Fitting a nanobody to an acidic helical surface of a DUF4404 protein

A surface rich in aspartate and glutamate poses a chemical problem. Carboxylates are well solvated, so a binder that covers them must replace the lost water with hydrogen bonds or opposite charges, while also fitting the nonpolar side chains between them. The site considered here, on a DUF4404 domain-containing protein from Oceanospirillaceae, presents this mixture across two helical stretches and the loop that joins them.

The target sequence is: MPETAIKEQLQALHQALGEHPELDNETKQLMQQVAQDIENMEQGDASDIAAGLKEQVIHFDNDHPTLAAVVRQIIDTLGRIGV

The starting nanobody is: EVQLVESGGGLVQPGGSLRLSCAASGFLSYMLRYIHWVRRAPGKGEELVARIYQSRGETYYADSVKGRFTISADISKNTAYLQMNSLRVEDTAVYYCARATLGTFYSPDVSYFQHWGQGTLVTVSS

The two are predicted to dock like this:
């Protein structure tokens, strides 16, 4: 179920953020806010949040590949929820 | 570099109008769909003035400003607005735009707001 998958993926996101101490605090806080938004969103919000994450994830590809992978899983799941 | 910057404040006579802007940088594009305006008048605490949930077409206005103020957002410009008409001396305050997460979006408690601008002063005086 997409709702079960998104909870697991948010746990993975929190873990990935903790594994990247080199990320600036603003980026960590922004991703933590995204996680809280996803936890509390309505179905109609999912595509807007996914679009925002797509804008951000490309900046993680080279330096934070584990974080980028988790964020891309979240984007994919949000795309399914927003249908 | 996550930042909210308010502008458009100034001195205006009672009955006048001002439009405040809230420019966002470093935010994800969706985040301006969920924004609040708060004011702090001299000697008073914070008052939630307006909020917008743009994707649902929902707005809220404090009773003290209802019918006179209009909140909007232009996502393509990464900017939120507060149009203030029929200004009164009681509207004198520093105005802030602020964001809470969706879990606390509808709360009247401003302690949940995680991002604040530096504010813009509106003075309504003869």
């Amino acid at each position: 179920m997409p709702e079960t998958a998104i909870k697991e993926q948010l746990q993975a996101l929190h873990q990935a953020l903790g594994e990247h101490p080199e990320l600036d605090n603003e980026t960590k806080q922004l991703m933590q806010q995204v996680a809280q938004d996803i936890e509390n969103m309505e179905q109609g919000d999912a595509s807007d949040i996914a679009a925002g994450l797509k804008e951000q994830v490309i900046h993680f590809d080279n330096d934070h590949p584990t974080l980028a992978a988790v964020v891309r899983q979240i984007i994919d799941t949000l795309g399914r929820i927003g249908v | 570099e996550v930042q909210l910057v308010e502008s458009g404040g100034g001195l205006v006579q009672p009955g006048g109008s001002l439009r405040l802007s809230c420019a966002a940088s470093g935010f994800l594009s969706y985040m301006l769909r969920y924004i609040h305006w708060v004011r702090r008048a001299p000697g008073k605490g914070e008052e939630l003035v307006a909020r917008i949930y743009q994707s649902r077409g929902e707005t809220y206005y404090a009773d003290s400003v209802k019918g006179r103020f209009t909140i909007s957002a232009d996502i393509s410009k990464n900017t939120a607005y507060l149009q203030m008409n029929s200004l009164r001396v009681e509207d004198t305050a520093v105005y802030y735009c602020a964001r809470a997460t969706l879990g606390t979006f509808y709360s009247p408690d401003v302690s949940y707001f995680q991002h604040w601008g530096q504010g813009t002063l509106v003075t309504v005086s003869s």

Residues are numbered sequentially along each chain, not by an antibody convention. All structures and binding outcomes described here are computed rather than measured.

In the starting model, the binder's CDR1 lies across both helices, CDR2 approaches target E42 and D45, and CDR3 follows the target from Q33 to M41. Each design is made from, and compared with, the best one so far, called the baseline.

The first design carries R33Y in CDR1. According to the prediction, it binds the target worse than the baseline. Binder R33 rests against target D48 and forms a salt bridge with it, whereas the tyrosine variant cannot be placed reliably on the target. Removing a positive charge beside a carboxylate is a plausible cause, and arginine stays.

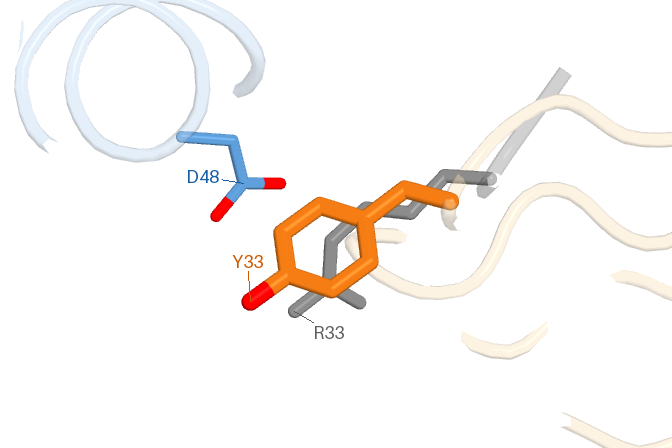
R33Y is shown near target D48, with the old side chain gray, the new one orange and target residues blue, as in all the close-ups. These views use one predicted model apiece and draw its polar contacts as dashes; only those that persist from model to model count as bonds in the text.

When introduced together, Y53K in CDR2 and L102F in CDR3 are predicted to improve binding. Binder Y53 touches target D45 and hydrogen bonds to it, and lysine replaces this with a salt bridge. At binder position 102, phenylalanine keeps leucine's backbone hydrogen bond to target D37 and its contacts with D37 and M41, and reaches farther to D45, D48 and I49. Binder H115 no longer rests against target Q33. Better charge pairing and fuller packing may both help, but this design cannot separate them. Both mutations enter the baseline.

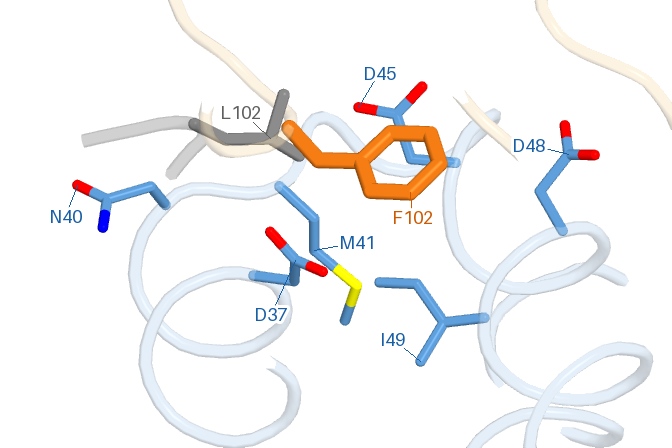
L102F is shown among target D37, N40, M41, D45, D48 and I49.

The K53N design gives a predicted loss of affinity. Lysine's salt bridge with target D45 disappears, and asparagine finds no lasting partner. Being shorter and neutral, it probably lacks both the reach and the charge to engage this aspartate. The baseline keeps K53.

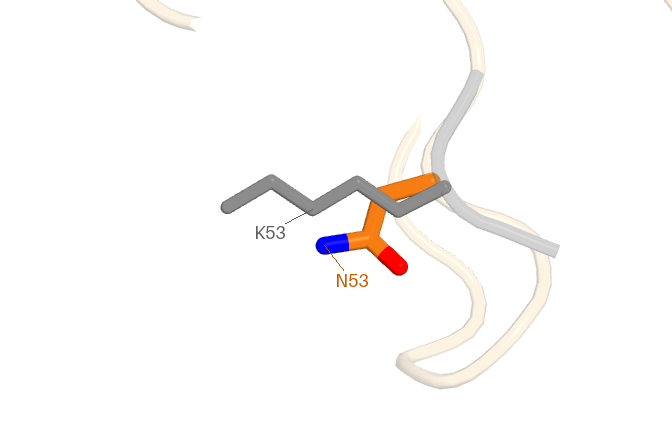
K53N is shown with the old binder laid onto the new pose, with no target residue near enough to draw.

The next design combines Y30F with Q54D and is predicted to bind far worse than the baseline. Binder Y30 sets its ring against target L30, V34, I49 and G52 and hydrogen bonds to D37, while binder Q54 makes no persistent contact. The variant has no dependable docked arrangement, so any explanation rests on chemistry. Phenylalanine lacks tyrosine's hydroxyl, and aspartate adds negative charge to a loop facing an acidic surface. Either could be costly, and neither is kept.

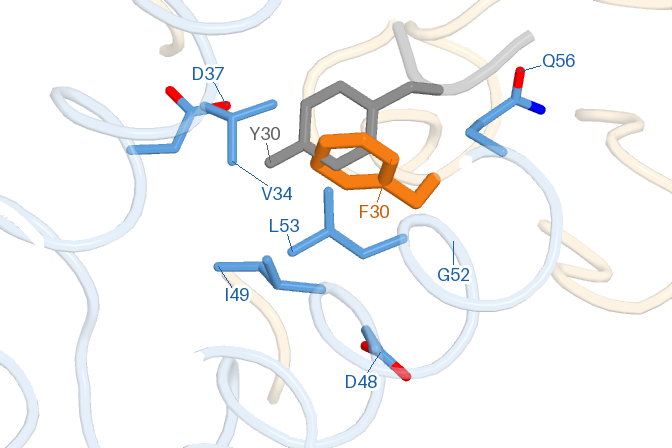
Y30F is shown with target V34, D37, D48, I49, G52, L53 and Q56.

Introducing Y30L with R56L is expected to impair binding severely. Leucine gives up both the aromatic ring and the hydroxyl at binder position 30. At position 56 it replaces an arginine that, in this baseline, lies against target G44 and pairs with D45. The modelled complex is again too uncertain to reveal new contacts. Each mutation removes a polar partner of a target carboxylate, so the loss cannot be assigned to either alone, and the baseline stands.

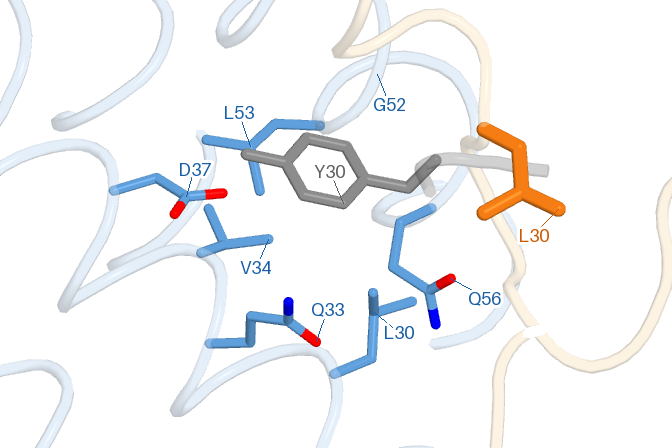
Y30L is shown with target L30, Q33, V34, D37, G52, L53 and Q56.

R33K yields a predicted gain in affinity. In the current baseline, binder R33 lies over target A51 and G52 and pairs with E55. Lysine instead settles against target D48 and forms its salt bridge there, while binder R56 gains a salt bridge with target E42. Since charge is conserved, the benefit may come from how the smaller cationic group fits. Arginine also reaches D48 in the starting model, so that pairing alone is an incomplete explanation. K33 is carried forward.

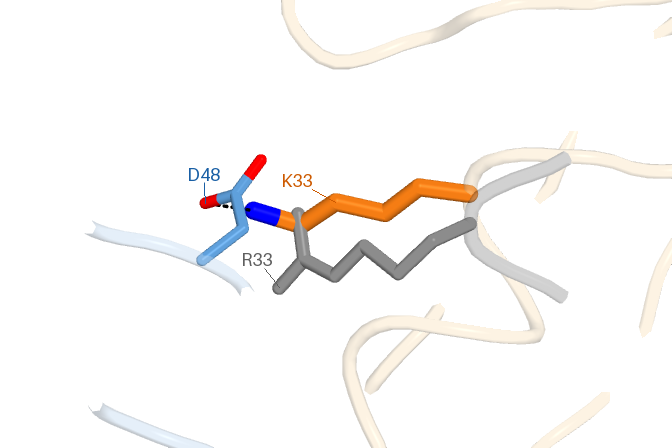
R33K is shown beside target D48, with the old binder laid onto the new pose.

According to the prediction, the F102T variant binds far worse than the baseline. Binder F102 covers target D37, N40, M41 and D45, with a backbone hydrogen bond to D37. Threonine only grazes target Q36, D37, N40 and M41, and that bond is gone. Binder M31 gains contact with target Q33, but binder V2 loses its hold on target E26 and binder R99 its hydrogen bond to target Q33. A small polar side chain apparently fills this space poorly and unsettles distant contacts as well. Phenylalanine remains.

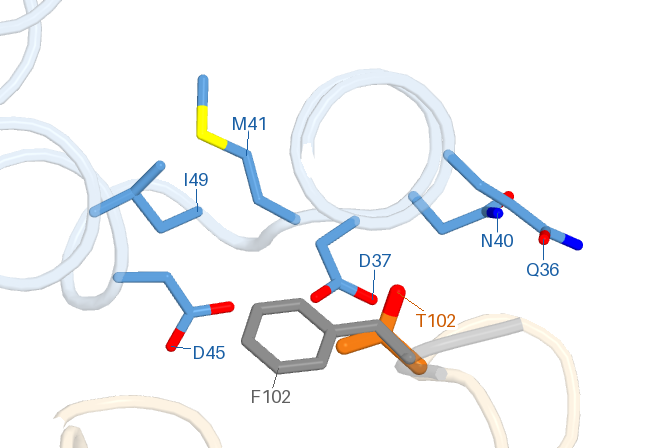
F102T is shown among target Q36, D37, N40, M41, D45 and I49.

When Y30N and K53Y are introduced together, predicted binding falls sharply. In the baseline, binder Y30 contacts target V34, D37, D48 and I49 and hydrogen bonds to D37, while binder K53 forms salt bridges with target E42 and D45. No trustworthy placement emerges for the variant. Asparagine can donate a hydrogen bond but lacks tyrosine's length and nonpolar surface, and K53Y removes a well-placed charge. Both may contribute, and the pair is discarded.

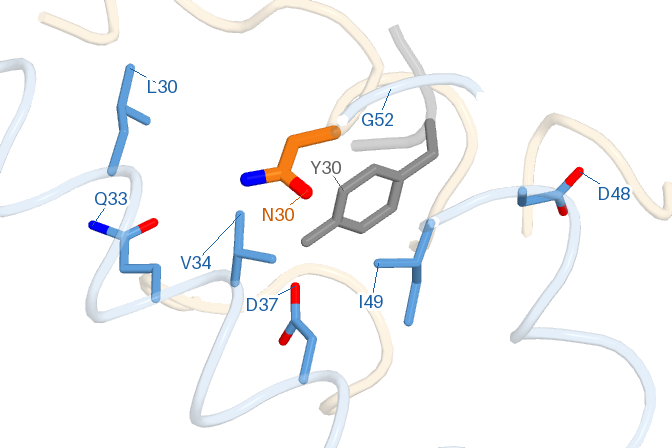
Y30N is shown with the variant laid onto the earlier design's pose, near target L30, Q33, V34, D37, D48, I49 and G52.

S55R brings a predicted loss of affinity. Binder S55 only brushes target D45 and D48, whereas arginine forms salt bridges with E42 and D45 and lies against G44 and D45. These local gains do not explain the result. Elsewhere, binder T101 gains contact with target Q36, but binder V2 stops resting on target E26 and binder Y30 on target V34. Accommodating the long side chain may shift the binder, for little return from acids that the baseline already engages. Serine is retained.

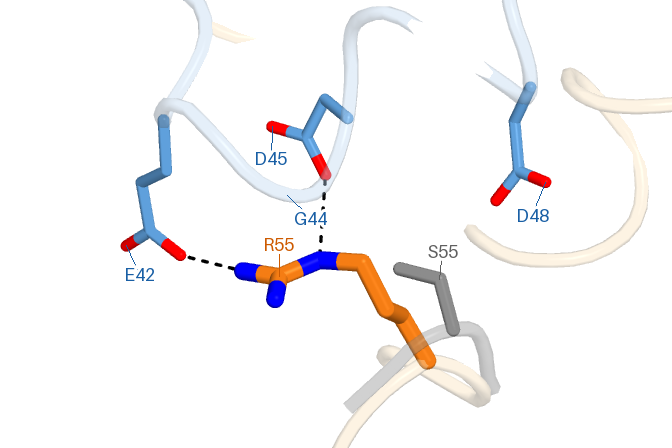
S55R is shown with target E42, G44, D45 and D48.

The design that pairs S55R with F102L is computed to bind far worse than the baseline. Here binder R55 touches target G44 and hydrogen bonds to its backbone, without forming salt bridges. Binder L102 preserves the interactions with target D37 and M41 but gives up N40 and D45, and binder V2 loses its contacts with target E26. Because S55R alone causes a smaller loss, the comparison suggests that leucine adds a cost of its own. The baseline is unchanged.

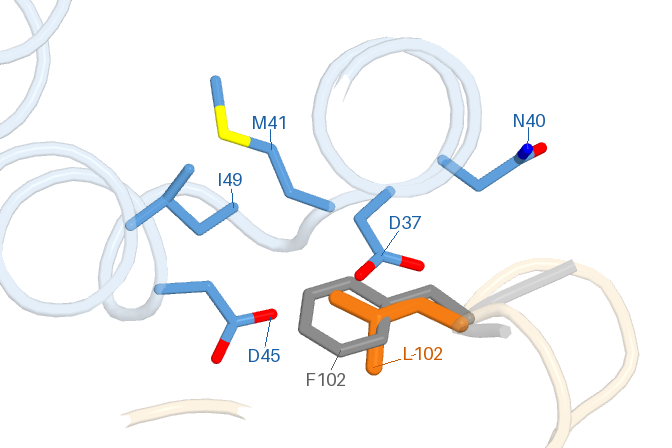
F102L is shown with target D37, N40, M41, D45 and I49.

Placed together in CDR3, G103K and T104Y are predicted to improve binding. Binder G103 scarcely reaches target N40, whereas lysine lies along Q36 and N40. Binder T104 has no consistent contact, and tyrosine only skims target Q36. Farther away, binder Y34 now rests on target D45 and D48, and binder S55 hydrogen bonds to D48, although binder K33 fits less closely against that residue. The new lysine forms no salt bridge, so added surface contact or an altered loop shape may account for the gain. Neither mutation is tested alone, and both join the baseline.

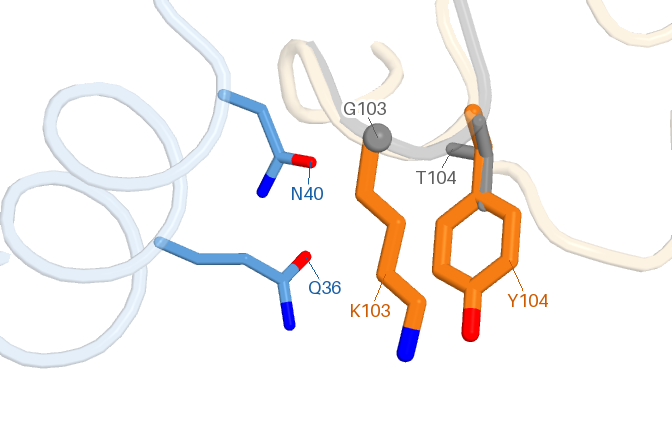
G103K and T104Y are shown beside target Q36 and N40.

M31Y with K33R produces a large predicted loss of affinity. Binder M31 sits against target L30, while tyrosine makes only glancing contact with L30, Q33 and D37. Binder R33 keeps the salt bridge with target D48 and adds close contact. Binder L28, however, loses target G52, L53 and Q56, as binder F27 moves onto target L30 and Q56 and binder S55 gains a hydrogen bond to target D45. CDR1 appears to be reseated unfavorably. Since K33R also reverses an earlier gain, M31Y cannot take all the blame. Neither is kept.

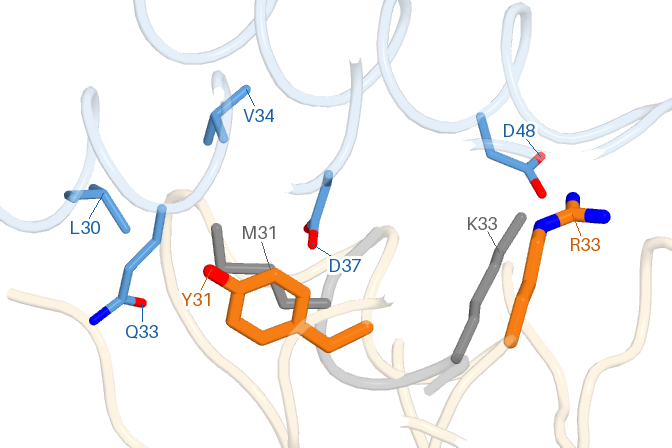
M31Y and K33R are shown with target L30, Q33, V34, D37 and D48.

According to the prediction, the design with L28T and R56Y binds far worse than the baseline. Binder L28 nestles among target L30, G52, L53 and Q56, and binder R56 pairs with target E42 and hydrogen bonds to the backbone of Q43. The variant's position on the target is unresolved. Threonine offers less nonpolar surface than leucine and tyrosine removes a charge, but this design alone cannot distinguish those effects. The baseline stands.

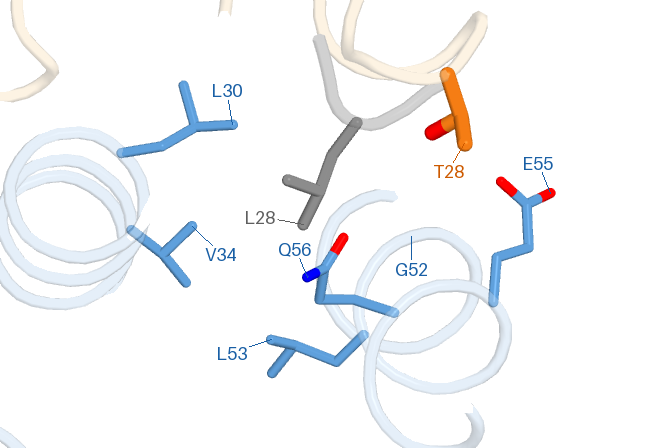
L28T is shown with the variant laid onto the earlier design's pose, near target L30, V34, G52, L53, E55 and Q56.

When introduced by itself, R56Y has essentially no effect on predicted binding. Tyrosine exchanges arginine's interactions with target E42 and Q43 for close contact with G44 and D45, hydrogen bonding to their backbone and to the D45 side chain. Binder K33 gains packing against target D48 as binder Y34 loses it. Binder K53 also loses its salt bridge to target D45, and binder Y106 its hydrogen bond to target E42. These changes appear to cancel, and R56 stays. The result points to L28T, alone or in combination with Y56, as the source of the preceding loss.

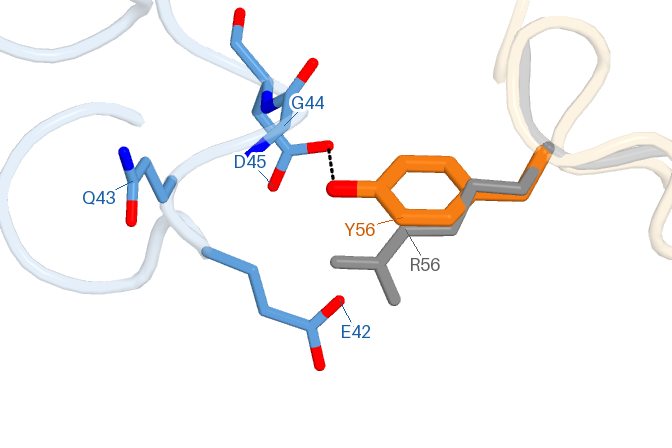
R56Y is shown with target E42, Q43, G44 and D45.

Q54A with F102L gives a predicted affinity loss. Neither glutamine nor alanine at binder position 54 engages the target consistently. Binder L102 retains the backbone hydrogen bond and the contacts with target D37, N40, M41 and D45, but does not reach I49 as phenylalanine does. This fits the earlier signs that leucine underfills the site, although an indirect effect of Q54A remains possible. Both mutations are dropped.

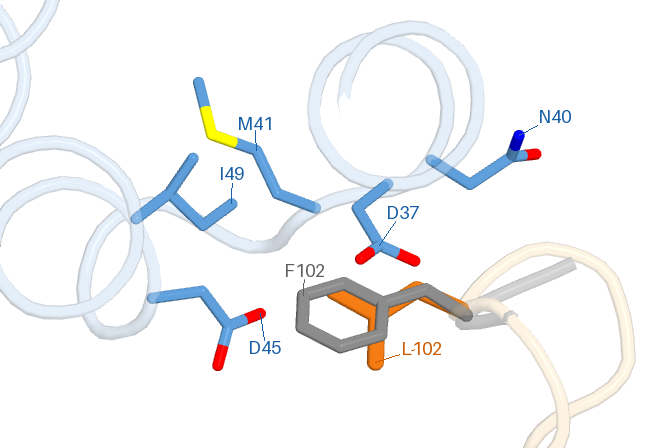
F102L is shown among target D37, N40, M41, D45 and I49.

The design carrying Y34A and F102W is predicted to bind far worse than the baseline. Binder Y34 lies against target D45 and D48 and hydrogen bonds to both, and alanine preserves none of this. Binder W102 keeps most of phenylalanine's interactions, missing only target N40, while binder S55 loses its hydrogen bond to target D48. The contacts make Y34A the likelier cause, but tryptophan's bulk may also matter. Neither mutation is adopted.

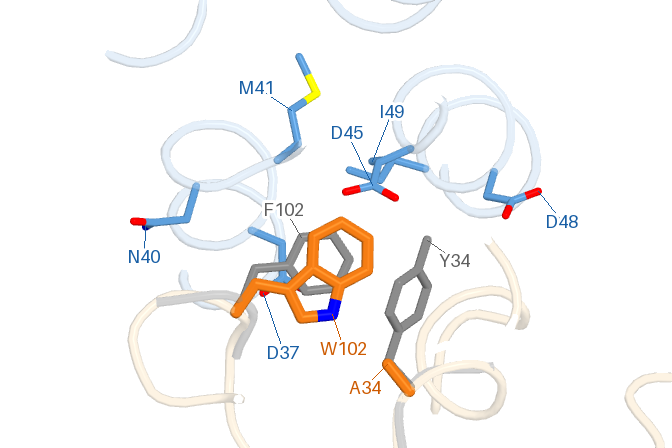
F102W and Y34A are shown with target D37, N40, M41, D45, D48 and I49.

The best design overall carries R33K, Y53K, L102F, G103K and T104Y. It is predicted to bind far better than the starting nanobody, and its interface is modelled with confidence.

Its sequence is: EVQLVESGGGLVQPGGSLRLSCAASGFLSYMLKYIHWVRRAPGKGEELVARIKQSRGETYYADSVKGRFTISADISKNTAYLQMNSLRVEDTAVYYCARATFKYFYSPDVSYFQHWGQGTLVTVSS

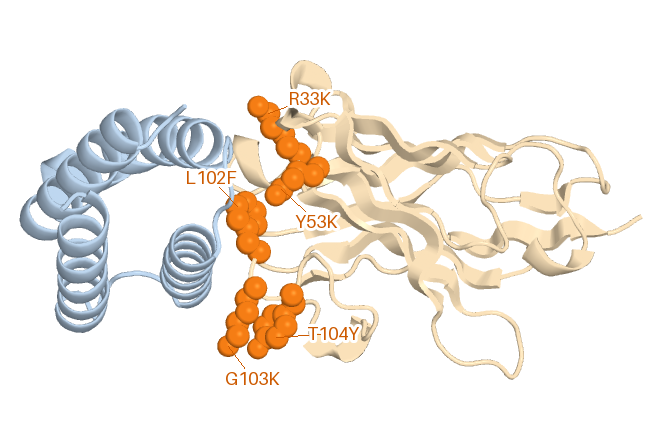
The whole final complex is shown with the target pale blue, the binder pale orange and the side chains that differ from the start as orange spheres.

Against this target, the predictions favor aromatic and aliphatic contacts across the helices, bordered by partners for the carboxylates. Phenylalanine is preferred at binder position 102, where it spans target D37, M41, D45 and I49. Leucine at binder position 28 and methionine at 31 cover the nonpolar patch around target L30. Tyrosines at binder positions 30 and 34 combine ring contact with hydrogen bonds, the former to target D37 and the latter to D45 and D48. Every design replacing binder L28, Y30, M31 or Y34 fares far worse, though each also carries another mutation.

For the acidic residues, the predictions favor lysine at binder position 33, facing target D48, and at 53, facing target E42 and D45, while the unchanged binder R99 pairs with target D37. Binder K103 and Y104 are favored as a pair near target Q36 and N40, and binder position 56 accepts arginine or tyrosine. The changes to avoid are smaller side chains at the binder's main packing positions, loss of positive charge at 33 or 53, and arginine in place of serine at 55. Even on this acidic surface, an added positive charge appears to help only where it fits without disturbing the rest of the interface.